Interviewer: What surface does this nanobody cover on its target, the YjbR protein from Actinomycetes?

Designer: A mostly helical patch, where alanines and leucines lie beside acidic side chains. All structures and binding effects here are computational predictions, with no experimental measurements behind them.

Interviewer: The target sequence is: MATWEEVVALGAELPETEESTWYRTPALKVAGKGFARLRTEAEGGLVLFCGLDEKAALLAAGDPAFFTTPHYDGHGSILVDLDRVDGQQLRELLTESWRRKAPRRLVS

The starting nanobody is: QVQLQESGGGLVQAGGSLRLSCAASGSDVSDGSMGWYRQAPGKQREFVAISFVRMTVYAGSVKGRFTISRDNAKNTVYLQMNSLEPEDTAVYYCNVDVGGQKYWGQGTQVTVSA

Modelled complex:
Amino acid sequence: MATWEEVVALGAELPETEESTWYRTPALKVAGKGFARLRTEAEGGLVLFCGLDEKAALLAAGDPAFFTTPHYDGHGSILVDLDRVDGQQLRELLTESWRRKAPRRLVS
Amino acid sequence: QVQLQESGGGLVQAGGSLRLSCAASGSDVSDGSMGWYRQAPGKQREFVAISFVRMTVYAGSVKGRFTISRDNAKNTVYLQMNSLEPEDTAVYYCNVDVGGQKYWGQGTQVTVSA
Repeated sequence: MATWEEVVALGAELPETEESTWYRTPALKVAGKGFARLRTEAEGGLVLFCGLDEKAALLAAGDPAFFTTPHYDGHGSILVDLDRVDGQQLRELLTESWRRKAPRRLVS
Repeated sequence: QVQLQESGGGLVQAGGSLRLSCAASGSDVSDGSMGWYRQAPGKQREFVAISFVRMTVYAGSVKGRFTISRDNAKNTVYLQMNSLEPEDTAVYYCNVDVGGQKYWGQGTQVTVSA
């Protein structure tokens, strides 16, 4: 079980990351580009970017912490249920989402 | 032009361990994903574990018992299987996706007796 505050704390470890808003919901941005967004309470889930093959593997794993909706089908983003996600896995996914949006100078 | 050779399968008692290997030849695969799938008799092939460049994913049924790892110097992926159960009995297939091309091994049998 994780919280938005834990997501923010993990994000603070990543270069040039700031807490912000995106679609009027809490978000993290790197150099002005969003890489994590907490959807409304009614919608549920944390939106993170990932590759399509990575998304397919996460959904195939059978872990209910990971899901998608018709809106996100075919897109390189995965929805994460913070109440169910493993903390180590959240760290890995958040870091990958950050890497996908970070300027090249911050990633090797 | 990637060729895959699995090894390490066999017969083991429940609670035992096996280590599967998949050696890739023909090209460097360190920039690709390498993983394992399995197929039990009469069942569909199912996902087991995959190592992406910066992330690993495990099927829920094996998480905590199986560990995937890579040795880039040997162009090889491993699956350490601990606490084996009869339900793990299957043919295990190595899969590599590199350069937009998917490659499969011919499979190695793992049999777990009660």

Numbering runs sequentially along each chain, without an antibody scheme. What touches what?

Designer: In the binder's CDR2, Phe52 rests on target Asp53, Glu54 and Ala57, Met55 on Glu54 and Leu93, and Val57 on Ala57 and Leu58, while Arg54 meets target Arg99. Framework Phe47 covers target Ala60 and Ala61, and Gly60 forms a backbone hydrogen bond with Ala61. CDR3's Asp97 lies near target Asp53.

Interviewer: Each trial changes the nanobody and is compared with the parent sequence, the best so far. What does Tyr58Phe do in CDR2?

Designer: It is predicted to be neutral, so the parent stays. Either ring only grazes target Ala61, suggesting the hydroxyl contributes little.

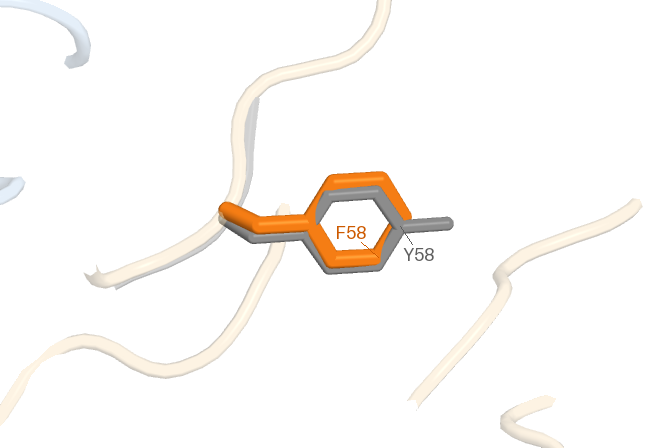
Tyr58Phe, with no target residue close enough to draw; close-ups show old side chains gray, new ones orange and target residues blue. In every panel, a dashed line is a polar contact in that particular model; the text goes by what most predictions agree on, which may be fewer bonds.

Interviewer: And Phe52Met with Arg54Gly?

Designer: The predicted effect is negative. The ring against target Asp53, Glu54 and Ala57 is gone, as is the arginine beside target Arg99. Removing a like-charge pairing might help, but the variant has no reliable pose to show what happens.

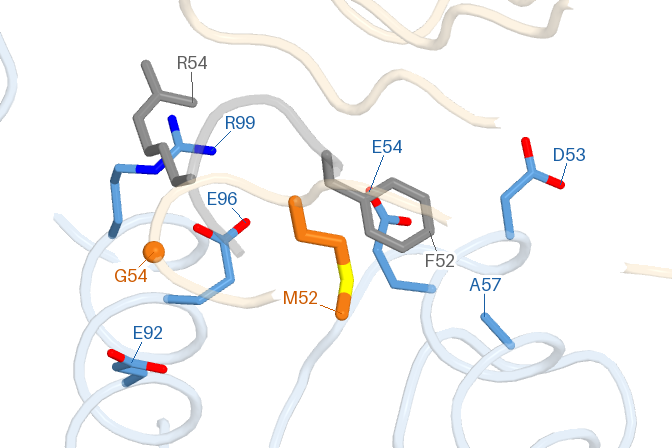
Phe52Met and Arg54Gly, with target Asp53, Glu54, Ala57, Glu92, Glu96 and Arg99.

Interviewer: What about Phe52Tyr with Tyr58Gly?

Designer: This scores below the parent, and its placement is uncertain. Tyrosine adds a hydroxyl to a packed ring, while glycine may loosen CDR2. Either could be responsible.

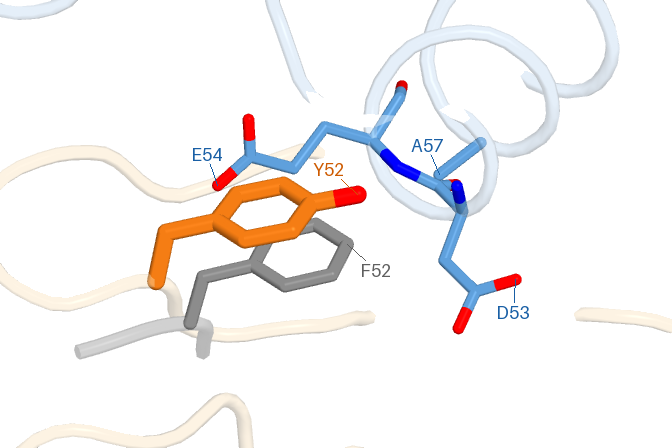
Phe52Tyr, with target Asp53, Glu54 and Ala57.

Interviewer: Phe52Arg with Tyr58Val?

Designer: Predicted affinity falls. Arginine might seem suited to target Asp53 and Glu54, but no dependable binding arrangement emerges. Charge may be a poor substitute for a flat ring, though the valine complicates that inference.

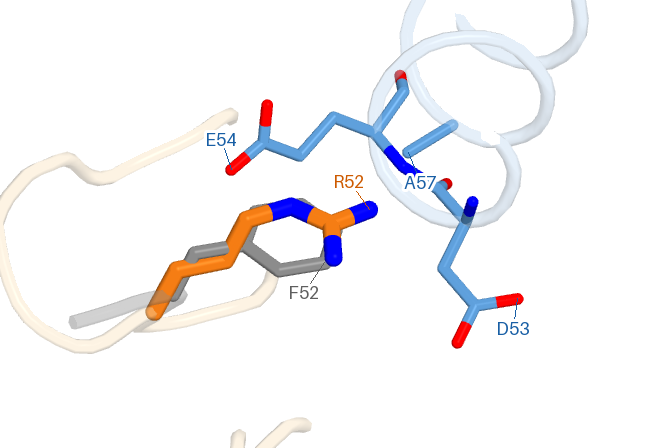
Phe52Arg laid onto the earlier pose, with target Asp53, Glu54 and Ala57.

Interviewer: How does Arg54Lys fare with Lys102Arg in CDR3?

Designer: It scores about level with the parent, which stays. Lys54 leaves target Arg99 and brushes Glu92, while Arg102 turns a marginal contact with target Asp53 into a salt bridge. As the binder shifts, its Ile50 gains packing, but Phe52 loses target Asp53 and Ala57, and Gly60 loses its hydrogen bond. Gains and losses may cancel.

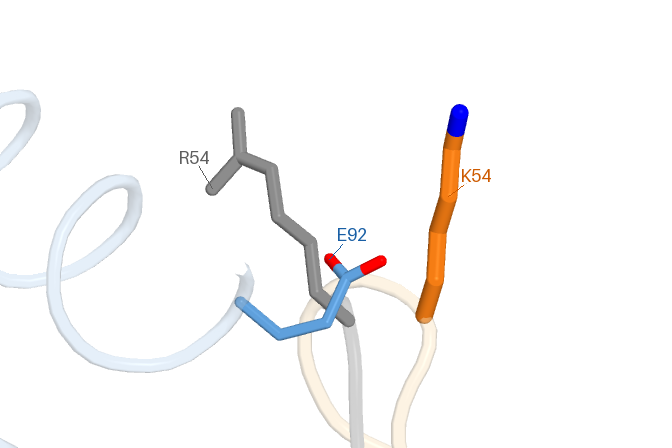
Arg54Lys, with target Glu92 and the old binder laid onto the new pose.

Interviewer: Phe52Tyr with Arg54Ile?

Designer: The pair is predicted to be deleterious. Isoleucine removes the positive charge near target Arg99, yet the model cannot place the binder with confidence. Both tyrosine variants do poorly, though neither isolates that change.

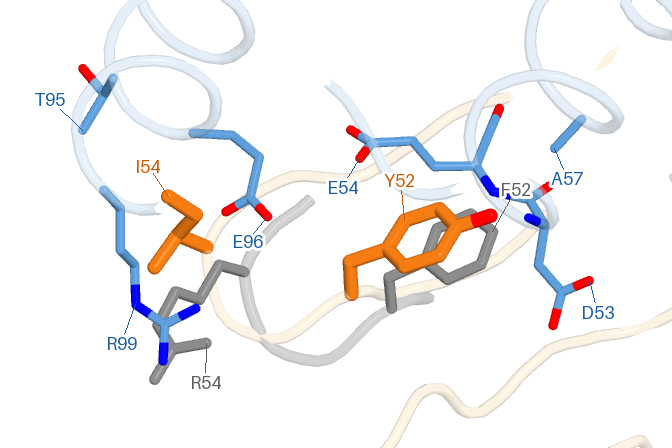
Phe52Tyr and Arg54Ile, with target Asp53, Glu54, Ala57, Thr95, Glu96 and Arg99.

Interviewer: Phe52Met with Tyr58Ala?

Designer: Predicted affinity drops, and the pose is unresolved. Flexible methionine may not reproduce the ring's fit on the target helix, although alanine also removes a bulky side chain near target Ala61.

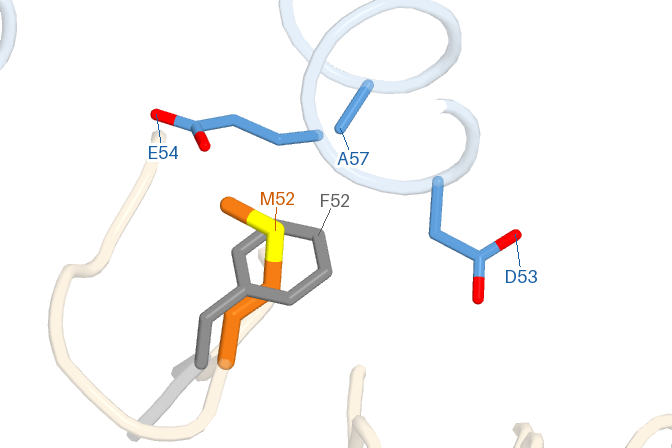
Phe52Met, with target Asp53, Glu54 and Ala57.

Interviewer: What happens with Met55Tyr and Val57Met?

Designer: Their predicted effect is negative. The original residues pack against target Glu54, Leu93, Ala57 and Leu58. Larger replacements might crowd that surface, but without a trustworthy pose this is conjecture.

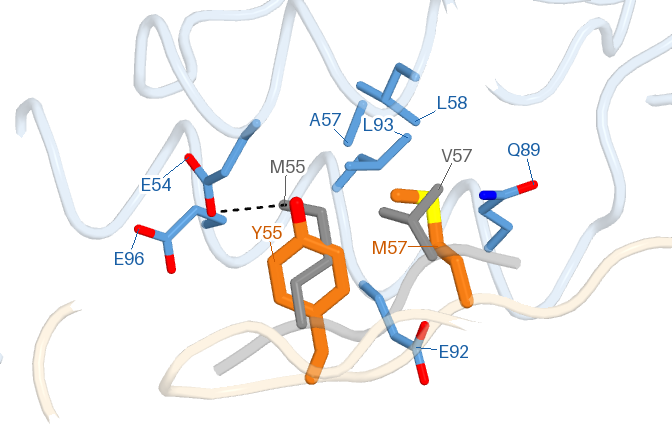
Met55Tyr and Val57Met, with target Glu54, Ala57, Leu58, Gln89, Glu92, Leu93 and Glu96.

Interviewer: And Phe52Val alone?

Designer: It scores below the parent, with no settled pose. Here the loss belongs to position 52. Valine is hydrophobic but probably too short to span target Asp53, Glu54 and Ala57.

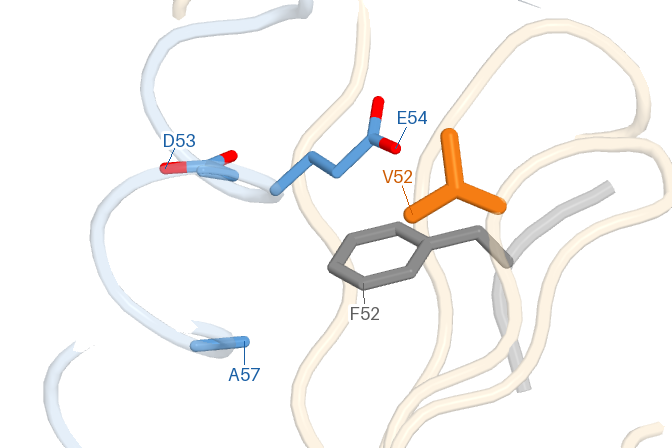
Phe52Val, with target Asp53, Glu54 and Ala57.

Interviewer: Next door, Val53Thr?

Designer: Predicted affinity is essentially unchanged, and the parent stays. Neither of these similarly shaped residues makes lasting contact with the target.

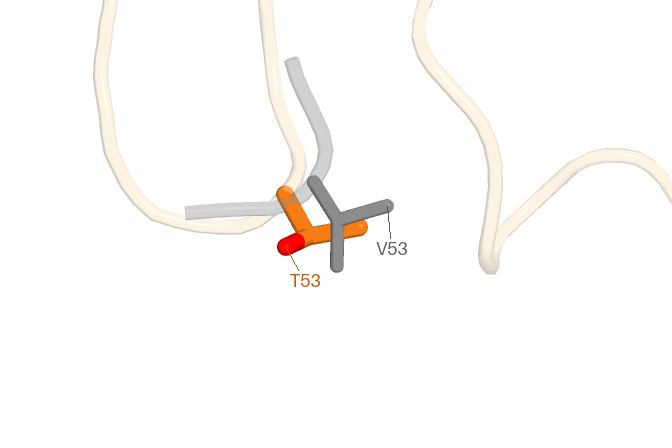
Val53Thr, with no target residue near enough to show.

Interviewer: What about Asp97Ile in CDR3?

Designer: Predicted affinity rises, and this becomes the parent sequence. The binder's aspartate sits near target Asp53, negative against negative, whereas isoleucine packs against that residue. Relieving repulsion while adding contact plausibly explains the gain.

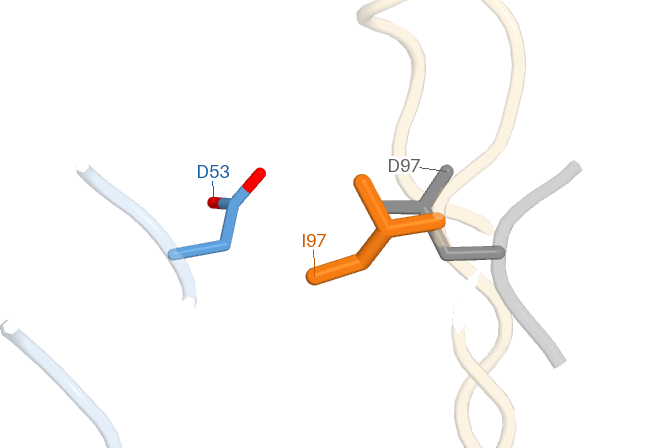
Asp97Ile, with target Asp53.

Interviewer: Ser33Gly in CDR1, with Ile50Leu in CDR2?

Designer: The pair is predicted to be beneficial, and both carry forward. Position 33 makes no stable contact either way, and position 50 still only skims target Ala57. Binder Met55 gains packing on target Leu58, so the benefit may be indirect, and neither change can take sole credit.

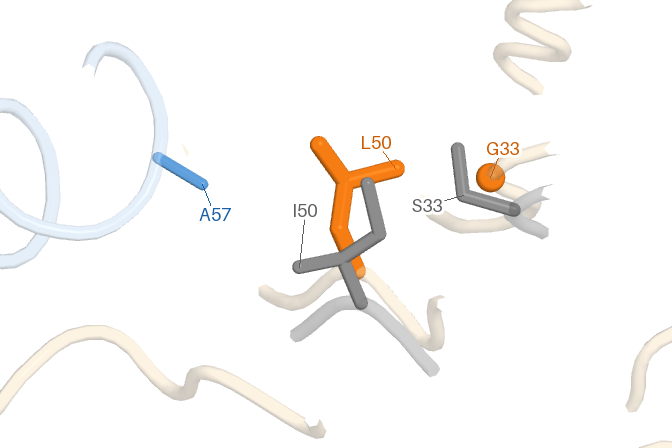
Ile50Leu and Ser33Gly, with target Ala57.

Interviewer: Phe52Trp with Arg54Ser?

Designer: The predicted effect is strongly negative. Tryptophan keeps target Glu54 but loses Asp53 and Ala57, and serine leaves target Arg99, scarcely reaching Glu92. In the shifted pose, binder Leu50 gains packing and Met55 trades target Glu54 for Gln89. The larger ring may fit poorly, though serine could share the blame.

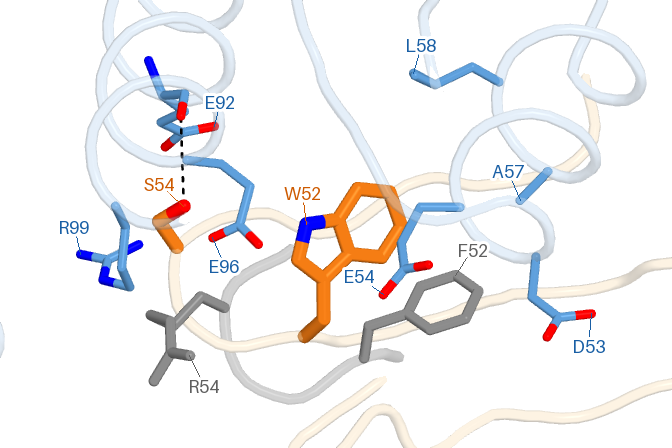
Phe52Trp and Arg54Ser, with target Asp53, Glu54, Ala57, Leu58, Glu92, Glu96 and Arg99.

Interviewer: Phe52Lys with Ala59Trp?

Designer: This scores far below the parent, and no credible pose appears. Lysine gives up the ring's packing, while tryptophan adds bulk where CDR2's alanine just reaches target Ala61. Their effects cannot be separated.

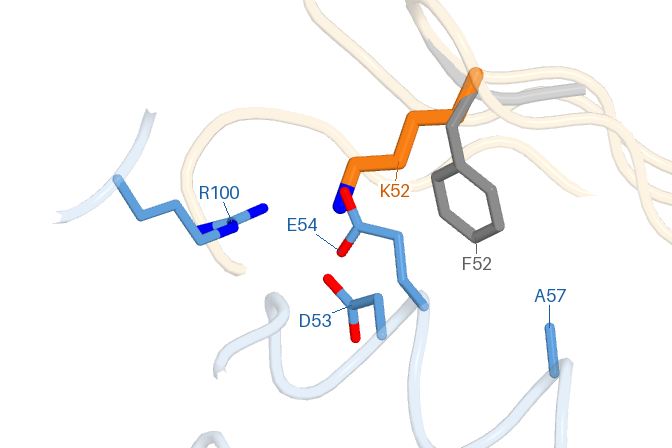
Phe52Lys laid onto the earlier pose, with target Asp53, Glu54, Ala57 and Arg100.

Interviewer: Val57Ile with Tyr58Asp?

Designer: Predicted affinity falls sharply. Ile57 keeps target Leu58 but loses Ala57, and Asp58 loses the faint touch on target Ala61. The binder shifts, its Phe47 leaving target Ala57 and Ala60, and its Met55 leaving Leu58. New backbone hydrogen bonds from binder Gly99 and Gly100 to target Asp53, and added Leu50 packing, apparently cannot compensate.

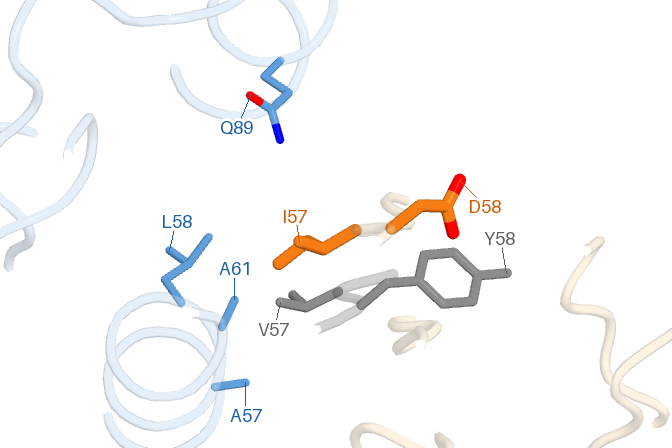
Val57Ile and Tyr58Asp, with target Ala57, Leu58, Ala61 and Gln89.

Interviewer: In CDR3, Val98Ile with Gly99Lys?

Designer: The predicted effect is positive, giving a new parent sequence. Neither position held a steady contact before. Now Ile98 brushes target Asp53, and the backbones of Lys99 and Gly100 hydrogen-bond to it. No salt bridge appears, so the pair may help by positioning the loop.

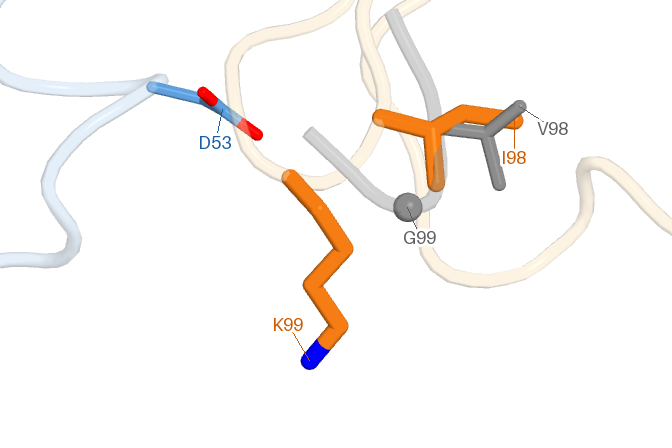
Gly99Lys and Val98Ile, with target Asp53 and the old binder laid onto the new pose.

Interviewer: Val53Gly with Lys102Ser?

Designer: This scores above the parent and replaces it. Neither position has a persistent target contact before or after, but the binder moves. Its framework Tyr37 hydrogen-bonds to the backbone of target Ala60, Leu50 packs on Leu58, and Arg54 exchanges the like-charged Arg99 for packing on Glu92. Binder Phe47 loses target Ala57 and Ala60. The repositioning may explain the gain, but the contacts don't reveal its cause.

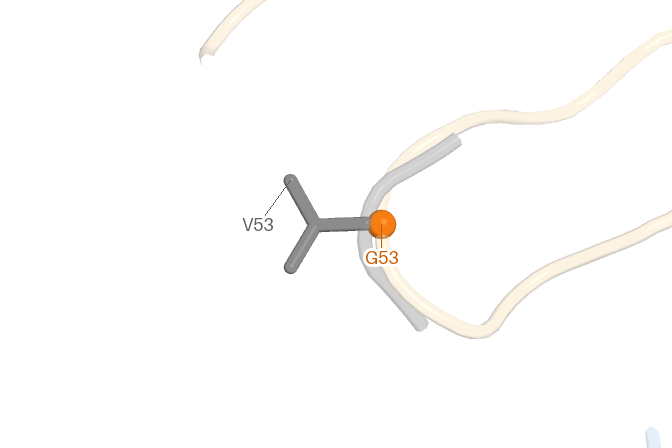
Val53Gly, with the old binder laid onto the new pose and no target residue close enough to draw.

Interviewer: Val57Glu with Ile98Val?

Designer: The pair is predicted to be strongly deleterious. In this parent, binder Val57 lies against target Asp63 and Phe66. Glutamate hydrogen-bonds to target Gln89, but loses Phe66 and brings negative charge beside Asp63. Binder Phe52 trades target Asp53 and Ala57 for Leu58, while Arg54 gains a salt bridge to Glu96 but leaves Glu92 and approaches Arg99 again. Position 98 still grazes target Asp53, so glutamate is the likelier cause.

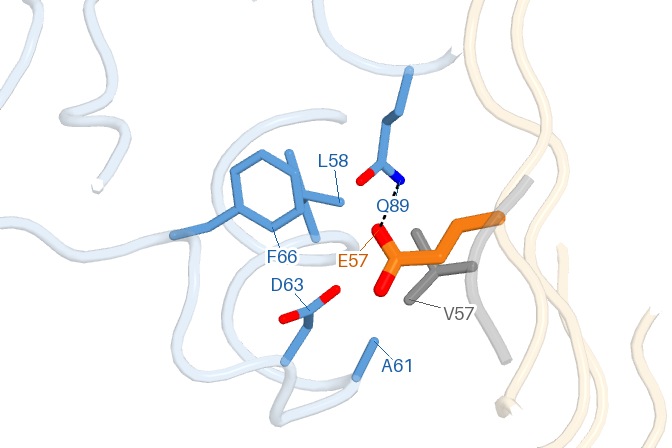
Val57Glu, with target Leu58, Ala61, Asp63, Phe66 and Gln89.

Interviewer: Which design comes out best overall?

Designer: The one carrying Ser33Gly, Ile50Leu, Val53Gly, Asp97Ile, Val98Ile, Gly99Lys and Lys102Ser. It scores far above the start, with a confidently predicted interface.

Its sequence is: QVQLQESGGGLVQAGGSLRLSCAASGSDVSDGGMGWYRQAPGKQREFVALSFGRMTVYAGSVKGRFTISRDNAKNTVYLQMNSLEPEDTAVYYCNVIIKGQSYWGQGTQVTVSA

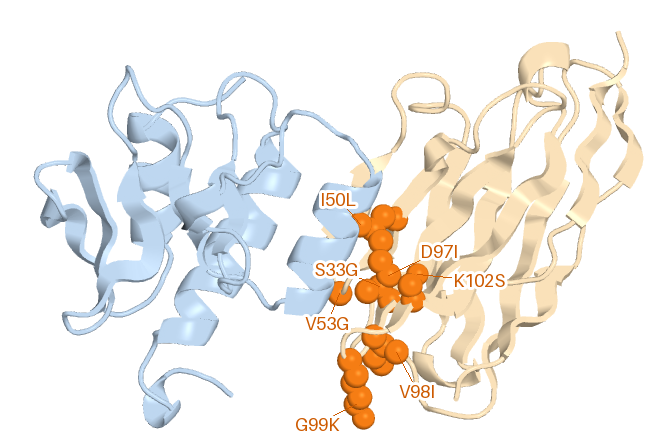
The final complex, with the target pale blue, the binder pale orange and side chains that differ from the start as orange spheres.

Interviewer: So what does this target want from a binder?

Designer: The predictions favor hydrophobic packing along its helices. That means phenylalanine at binder position 52 over target Asp53, Glu54 and Ala57, with Leu50 on Ala57 and Leu58, and Phe47 on Ala61. Binder Met55 reaches target Leu58, Phe66, Gln89 and Leu93, and compact Val57 meets Asp63 and Phe66.

Around target Asp53, they favor an uncharged, hydrophobic residue such as isoleucine at binder position 97, which also covers target Ala56 and Ala57, plus backbone hydrogen bonds from positions 99 and 100. Polar contacts complete the modelled interface: binder Tyr37 to the backbone of target Ala60, the Thr56 backbone to target Gln89, and a salt bridge from binder Lys63 to target Asp86.

They disfavor replacing Phe52 and placing acidic side chains beside target Asp53 or, probably, Asp63. A new salt bridge or hydrogen bond does not appear to be worth losing the central packing.